A protein face made mostly of β-strands poses a mixed chemical problem: a binder must satisfy exposed backbone groups, cover nonpolar side chains and accommodate nearby charges, all in one pose. The target here, a bacteriophage phiJL001 Gp84 N-terminal domain-containing protein from Rhodobacterales, presents such a face. All structures and binding effects below are inferred by computation, not measured.

Target sequence: MASVRPIPPRLEVSFPSRDLSGVMLLETERAGVQTWLTADGATITLKQGFLTSAKGFGSGLAASDVQHSADLVLAAREGTVERFHSFLNGNDQIELHAYRCAVTHAGAETIFLRGEPVAVQKLEERCHGLADSFTNTYWVRQGAVLQSSQWTGSFLGNLFMKTVPDEN

Starting minibinder, 87 residues: MEELRREFQRRLRERGLPVIIRPGRARLGGRVKRVLVLYPDDPESVPAGRAINVDGEPVSREEIDRQFERAAEEIRRYYEENVAPRR

In silico complex, binder last:
Amino acid sequence: MASVRPIPPRLEVSFPSRDLSGVMLLETERAGVQTWLTADGATITLKQGFLTSAKGFGSGLAASDVQHSADLVLAAREGTVERFHSFLNGNDQIELHAYRCAVTHAGAETIFLRGEPVAVQKLEERCHGLADSFTNTYWVRQGAVLQSSQWTGSFLGNLFMKTVPDEN
Amino acid sequence: MEELRREFQRRLRERGLPVIIRPGRARLGGRVKRVLVLYPDDPESVPAGRAINVDGEPVSREEIDRQFERAAEEIRRYYEENVAPRR
């Protein structure tokens, strides 16, 4: 007889640029925004799988306006959108940046979640601002982001995130 | 908002920066904020620019001016690297 005990939701994460990896646990979900936490107290927030903040990793993405990106990506549609990022600089001051982003199809793919193959659509979001250019990548199935690579700022670059399906 | 946009436009012109300033909206921290987006040139030929959150809460006039000065400096650098003609 299988044990019926809740296992907290998990998110596998890494910063490939620093060869750092780990697992985050869902701390809270409020008004559609999930807060995920590492063991050492770093956090991210996700809205529908889209990164809106990342703190405690040595740089500070304080907020992101991701709604227009999410509308295209979750519908698997191409287009151009404007995106905003709010960063904390080295003096704890807020800097607000605007980016022009193009969402394009990058093909169908099989990814592996808990060792099981899952068919997904891959979308890229190429973004350009005054000082930075970056590319976000999303692996989407049935209107949900199952895996992604999303830019956190110039210090650490992209955060790779992979959902962990429930065992039961 | 239009009064602030005109003031910033005037201050940028005094510095020789013919910036295009457009009002916009950004969803930050779960709230929709009014912003001014400063484009260093034609938005269709230049990446998006710097934005200034101009909503009155929790943003003070001092904070708005700080954001303006940072944006102006970064746009000036962008002009020097990307817009200024070669000699």
């Amino acid at each position: 007889m299988a044990s019926v005990r809740p296992i907290p939701p998990r998110l596998e994460v890494s910063f490939p640029s620093r060869d750092l990896s780990g697992v985050m646990l869902l701390e809270t979900e409020r008004a559609g925004v999930q807060t995920w936490l590492t063991a050492d107290g770093a956090t991210i927030t996700l809205k529908q799988g889209f990164l809106t903040s990342a703190k405690g990793f040595g740089s500070g993405l304080a907020a992101s306006d991701v709604q227009h990106s999410a509308d295209l990506v979750l519908a698997a549609r191409e287009g151009t959108v404007e995106r905003f990022h709010s960063f904390l600089n080295g003096n704890d001051q807020i800097e607000l940046h605007a980016y022009r982003c193009a969402v394009t199809h990058a093909g169908a793919e099989t990814i592996f979640l808990r060792g099981e193959p899952v068919a997904v659509q891959k979308l890229e979001e190429r973004c350009h601002g005054l000082a930075d250019s970056f590319t976000n990548t999303y692996w989407v199935r049935q209107g949900a982001v199952l895996q992604s690579s999303q830019w956190t700022g110039s210090f650490l670059g992209n955060l790779f995130m992979k959902t962990v399906p429930d065992e039961n | 908002m239009e009064e602030l946009r005109r003031e910033f436009q005037r201050r940028l012109r005094e510095r020789g920066l013919p910036v295009i300033i457009r009002p916009g909206r950004a969803r930050l921290g779960g709230r929709v904020k009014r912003v001014l987006v400063l484009y260093p040139d034609d938005p269709e030929s230049v990446p998006a620019g710097r934005a200034i959150n101009v909503d009155g809460e929790p943003v003070s006039r001092e904070e708005i001016d700080r954001q303006f000065e940072r944006a102006a400096e970064e746009i000036r650098r962008y002009y020097e690297e990307n817009v200024a003609p070669r000699r």

The binder's third strand forms backbone hydrogen bonds with target Leu96 and Ala98. Side chains from its three strands cover target Phe84 and Leu96, while its second helix reaches target Gln93, Ile94, Glu95 and Leu130. Each trial makes one or two swaps in the working design, the best so far, and is judged against it.

## Trial 1: position 27

Arg27→Glu, in the binder's first strand, is predicted to boost binding. Arginine places a positive charge near target Lys47, whereas glutamate forms a salt bridge with it. The backbone hydrogen bond to target Asp65 survives. Turning repulsion into attraction apparently outweighs bringing a negative charge near that aspartate, and Glu27 is carried forward.

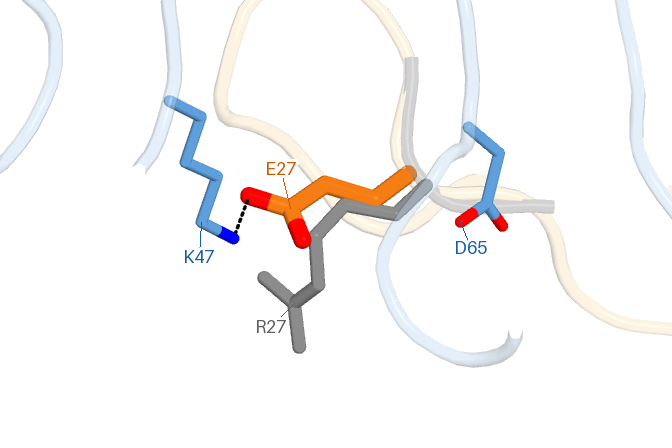
Arg27→Glu beside target Lys47 and Asp65, with the old side chain gray, the new one orange and target residues blue. Here and below, any dashes link polar atoms that lie close in one sampled model; the discussion ignores those that don't recur across predictions.

## Trial 2: positions 44 and 51

Together, Glu44→Asp and Ala51→Glu are predicted to diminish binding greatly. In the working design, loop residue Glu44 only grazes target Arg100, while third-strand Ala51 rests on target Phe84 and Leu96. The variant cannot be placed reliably, so its contacts are unknown. Burying a carboxylate in a nonpolar patch is a plausible cause, though the swaps are not separated.

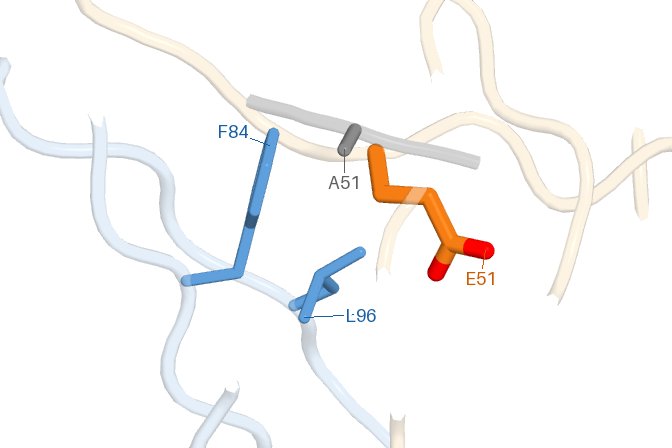
Ala51→Glu with target Phe84 and Leu96.

## Trial 3: positions 53 and 65

Combining Asn53→Ile with Asp65→Glu is predicted to boost binding. On the third strand, asparagine hardly reaches target Leu96, but isoleucine packs against it. Binder position 65, in the second helix, has no lasting contact either way. Binder Arg50 also trades its hydrogen bond to the target Leu96 backbone for contact with target Leu130. Better nonpolar coverage may explain the gain, but the result belongs to the pair, and both swaps are kept.

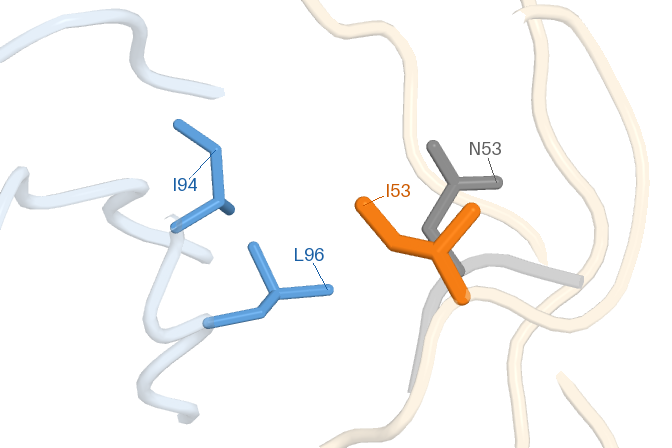
Asn53→Ile with target Ile94 and Leu96.

## Trial 4: position 43

The loop swap Pro43→Asp leaves predicted binding about the same. Proline's backbone hydrogen bond to target Arg100 disappears, aspartate finds no steady partner, and binder Arg50 leaves target Leu130. These contacts seem to count for little here. The working design retains Pro43.

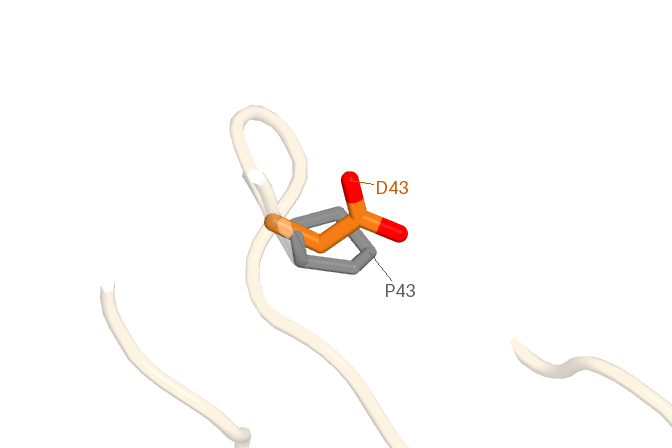
Pro43→Asp, with no target residue near enough to draw.

## Trial 5: position 51

Ala51→Leu is predicted to diminish binding sharply. Leucine touches target His97 and Ala98 as well as Phe84 and Leu96, but loses alanine's backbone hydrogen bond with Leu96. Binder Leu28 and Val35 also lose that target leucine, and a new salt bridge from binder Arg22 to target Glu82 does not compensate. The larger side chain probably wedges the strands apart, so alanine stays.

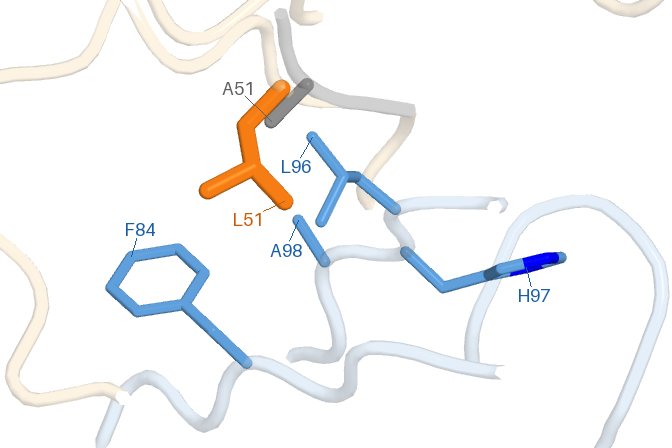
Ala51→Leu among target Phe84, Leu96, His97 and Ala98.

## Trial 6: position 27

With Glu27→Tyr, predicted binding diminishes greatly. Tyrosine keeps the backbone hydrogen bond to target Asp65 and lies against that residue, but the salt bridge to target Lys47 is gone. Binder Arg66 also loses its hydrogen bond to the target Ile94 backbone. A neutral ring seems a poor substitute for a complementary charge, and the swap is dropped.

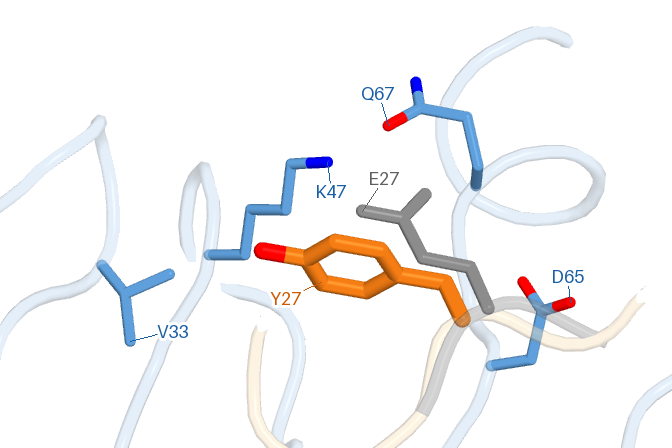
Glu27→Tyr with target Val33, Lys47, Asp65 and Gln67.

## Trial 7: positions 70 and 78

Arg70→Glu and Tyr78→Trp, both in the second helix, are predicted to leave binding essentially unchanged. A salt bridge with target Glu95 becomes a meeting of like charges, while tryptophan covers target Leu130 as tyrosine does. Binder Glu74 takes over from binder Arg50 against that leucine. Either the bridge matters little or other changes offset its loss. Neither swap is adopted.

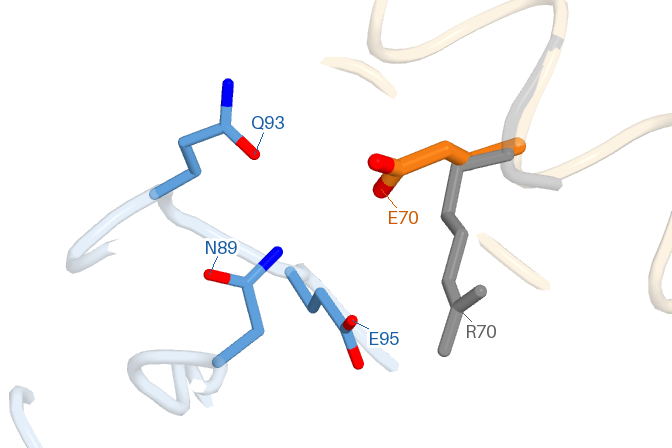
Arg70→Glu near target Asn89, Gln93 and Glu95.

## Trial 8: positions 48 and 51

The pair Ala48→Phe and Ala51→Ile is predicted to diminish binding severely. In the working design, loop residue Ala48 sits against target Ala98 and Tyr99 and shares a backbone hydrogen bond with target Leu130, much as binder Ala51 does with target Leu96. No dependable pose emerges for the variant. Bulk at two points of close backbone approach may prevent seating, and both alanines remain.

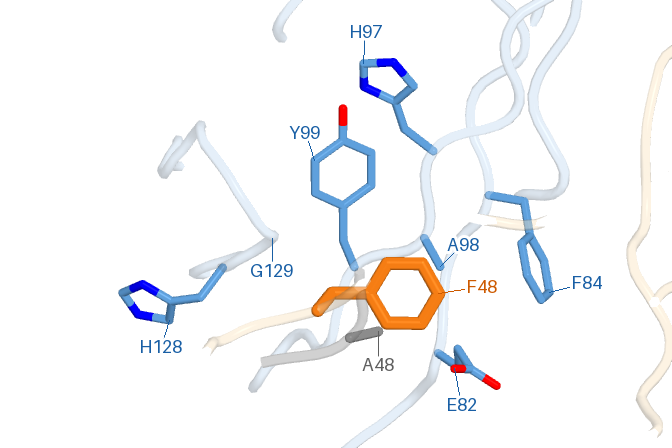
Ala48→Phe, with the variant laid onto the earlier design's pose, among target residues including Ala98, Tyr99 and His128.

## Trial 9: position 51

On its own, Ala51→Val is predicted to diminish binding greatly. Valine holds no steady target contact, giving up both the packing against target Phe84 and Leu96 and the backbone hydrogen bond. Binder Val35 loses target Leu96 too. Even two added methyl groups appear to exceed the available space, and the swap is rejected.

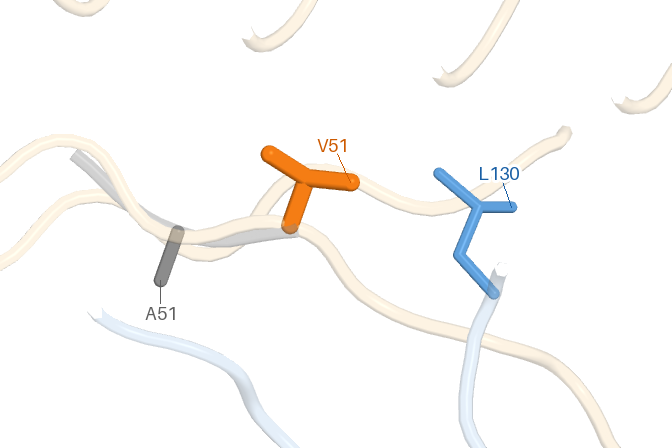
Ala51→Val, with the old binder laid onto the new pose and target Leu130 drawn.

## Trial 10: positions 26 and 63

Making Ala26→Met with Glu63→Arg is predicted to diminish binding steeply. First-strand Ala26 touches target Phe84; methionine also reaches target Asp65 and Leu96, while binder Leu28 and Val35 lose their hold on that leucine. In the second helix, Glu63 merely brushes target Ile94, and arginine makes no stable contact. Methionine may crowd out its neighbours, although its effect is not isolated. The pair is discarded.

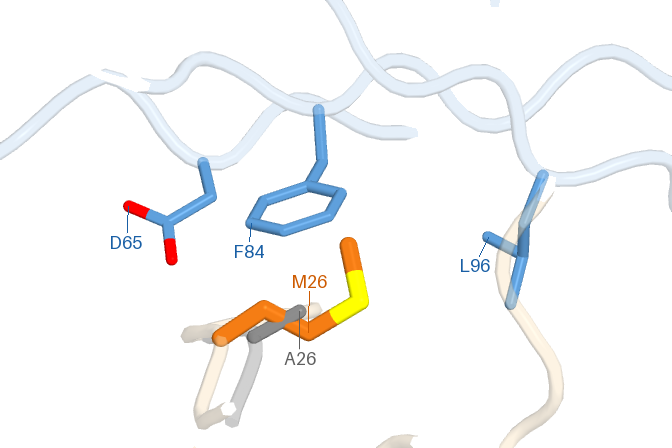
Ala26→Met with target Asp65, Phe84 and Leu96.

## Trial 11: positions 27 and 66

Glu27→Lys plus Arg66→Gln is predicted to diminish binding. Lysine replaces the salt bridge to target Lys47 with a like-charge encounter. In the second helix, glutamine only skims target Gln93 and lacks arginine's hydrogen bond to the target Ile94 backbone. Binder Arg70 picks up both contacts but abandons its bridge to target Glu95. Either swap could contribute to the loss, and neither is kept.

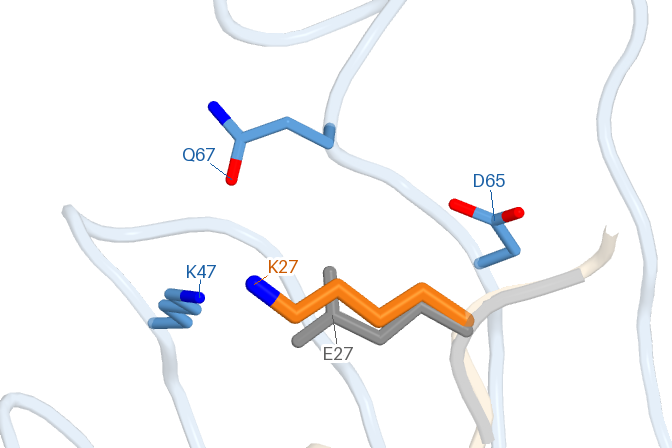
Glu27→Lys beside target Lys47, Asp65 and Gln67.

## Trial 12: positions 43 and 67

Predicted binding diminishes when Pro43→Asp accompanies Gln67→Lys.

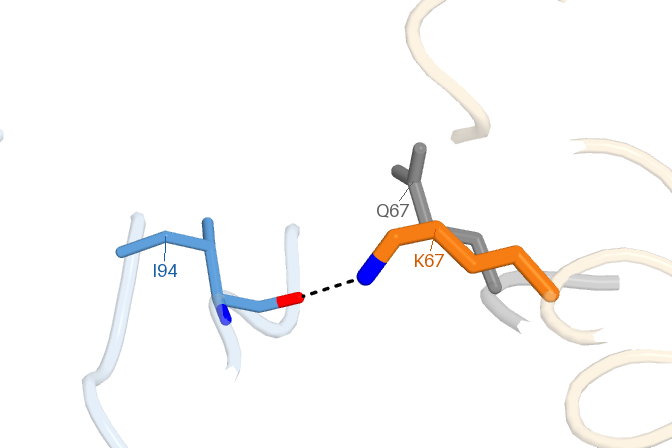
Gln67→Lys beside target Ile94.

## Trial 13: positions 26 and 66

Ala26→Asn and Arg66→Thr are jointly predicted to diminish binding greatly. The variant's placement is too uncertain to assign contacts. Asparagine puts a polar amide where alanine meets target Phe84, and threonine is probably too short to reach target Gln93 and Ile94 as arginine does. Both explanations are tentative, and the working design stands.

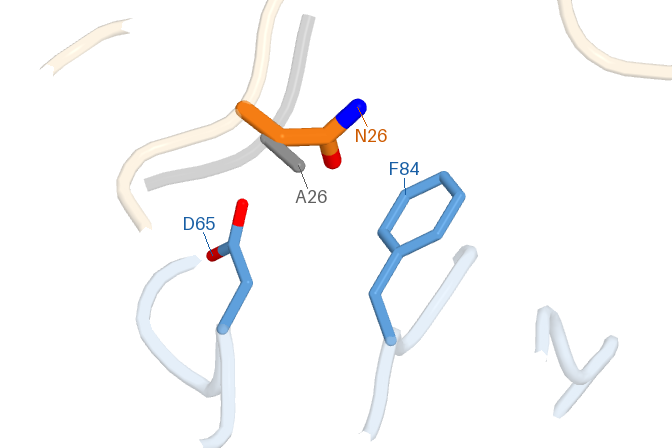
Ala26→Asn with target Asp65 and Phe84.

## Trial 14: positions 48 and 83

Pairing Ala48→Pro with Val83→Ile is predicted to boost binding. Proline preserves alanine's contacts with target Ala98, Tyr99 and Leu130 and adds packing against Arg100. Binder Val46 gains a backbone hydrogen bond to that arginine, and binder Arg50 leaves target Leu130 and forms a salt bridge with target Glu95. Position 83, in the second helix, has no steady contact before or after. Proline may stiffen the loop in a suitable shape, though the isoleucine could contribute indirectly. Both swaps are carried forward.

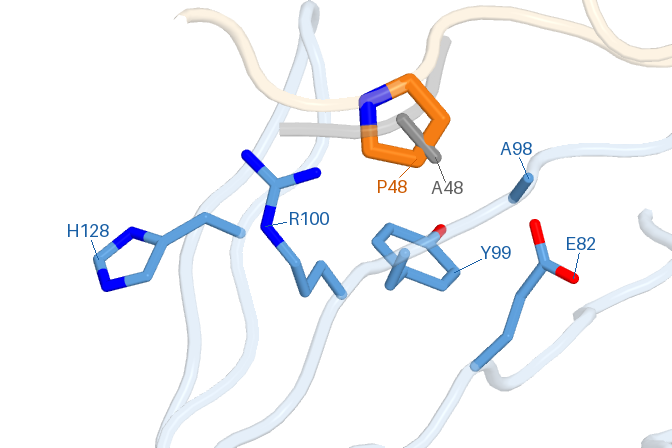
Ala48→Pro among target Glu82, Ala98, Tyr99, Arg100 and His128.

## Trial 15: positions 28 and 74

Leu28→Glu with Glu74→Ala is predicted to diminish binding. On the first strand, leucine's packing against target Ala63, Ser64 and Leu96 gives way to a hydrogen bond with target Ser86, and binder Val35 loses target Phe84 and Leu96. In the second helix, alanine scarcely reaches target Leu130, which Glu74 contacts. The new polar bond probably cannot repay the lost packing, and the pair is set aside.

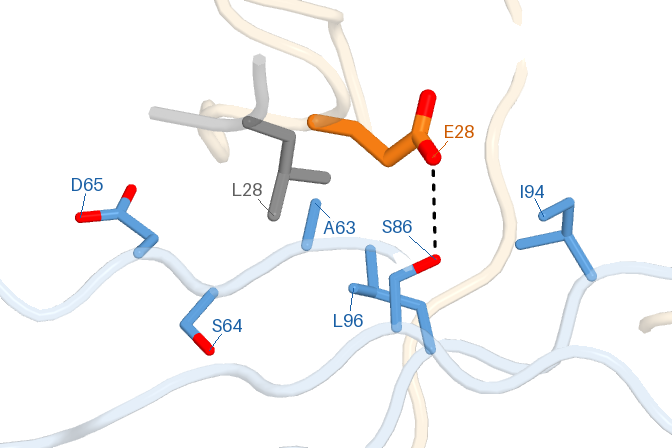
Leu28→Glu with target residues including Ala63, Ser64, Ser86 and Leu96.

## Trial 16: positions 40 and 51

Introducing Pro40→Met and Ala51→Ile is predicted to diminish binding sharply. The loop proline rests on target Leu130, which methionine only grazes. Isoleucine touches target Phe84, Leu96 and Ala98 but forfeits the backbone hydrogen bond, while binder Leu28 and Val35 lose target Leu96. This resembles the apparent wedging by leucine, though methionine may add to the cost. Neither swap is retained.

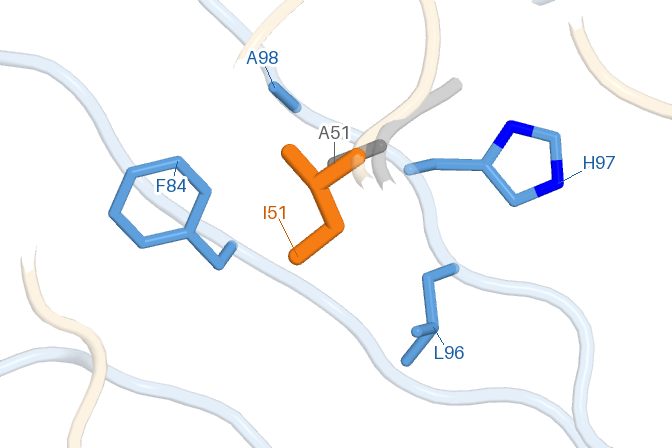
Ala51→Ile among target Phe84, Leu96, His97 and Ala98.

## Trial 17: positions 28 and 51

Leu28→Glu combined with Ala51→Tyr is predicted to diminish binding severely. Both original residues help cover target Leu96, and the variant has no trustworthy pose. A charge and a bulky ring probably disrupt this closely fitted patch, so the working design is unchanged.

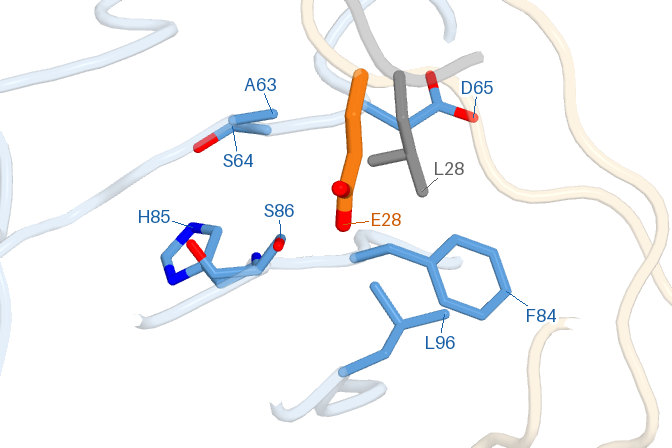
Leu28→Glu, with the variant laid onto the earlier design's pose, near target residues including Ala63, Phe84 and Leu96.

## The resulting design

The best design is that of trial 14, carrying Arg27→Glu, Ala48→Pro, Asn53→Ile, Asp65→Glu and Val83→Ile. It is predicted to bind far better than the start, and its interface is modelled with confidence.

Final sequence: MEELRREFQRRLRERGLPVIIRPGRAELGGRVKRVLVLYPDDPESVPPGRAIIVDGEPVSREEIERQFERAAEEIRRYYEENIAPRR

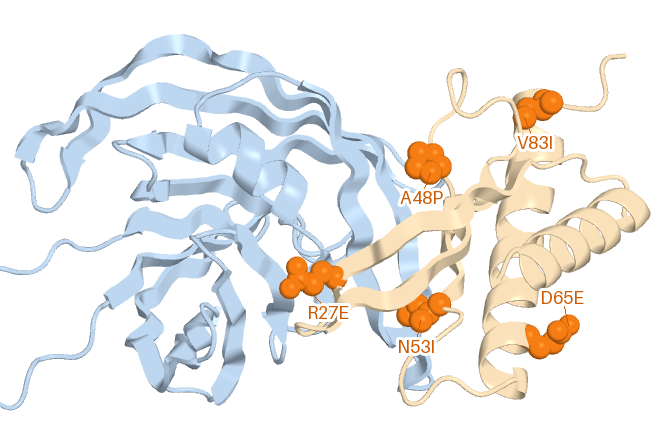
The whole final complex, with the target pale blue, the binder pale orange and side chains that differ from the start as orange spheres.

The predictions favor a binder whose Gly49 and Ala51 pair backbone to backbone with target Ala98 and Leu96. Position 51 should stay small, since every variant with a larger residue there fares far worse. Around it, binder Ala26, Leu28, Val35, Val37 and Ile53 supply nonpolar cover for target Phe84 and Leu96.

At the edges, the predictions favor glutamate at binder position 27, opposite target Lys47. On evidence from paired swaps, they also favor a compact proline at 48 and a long arginine at 66, reaching the target Ile94 backbone. They disfavor a positive or aromatic residue at 27, charge within the nonpolar patch, and bulk that gains contacts at the expense of strand pairing or neighbouring side chains.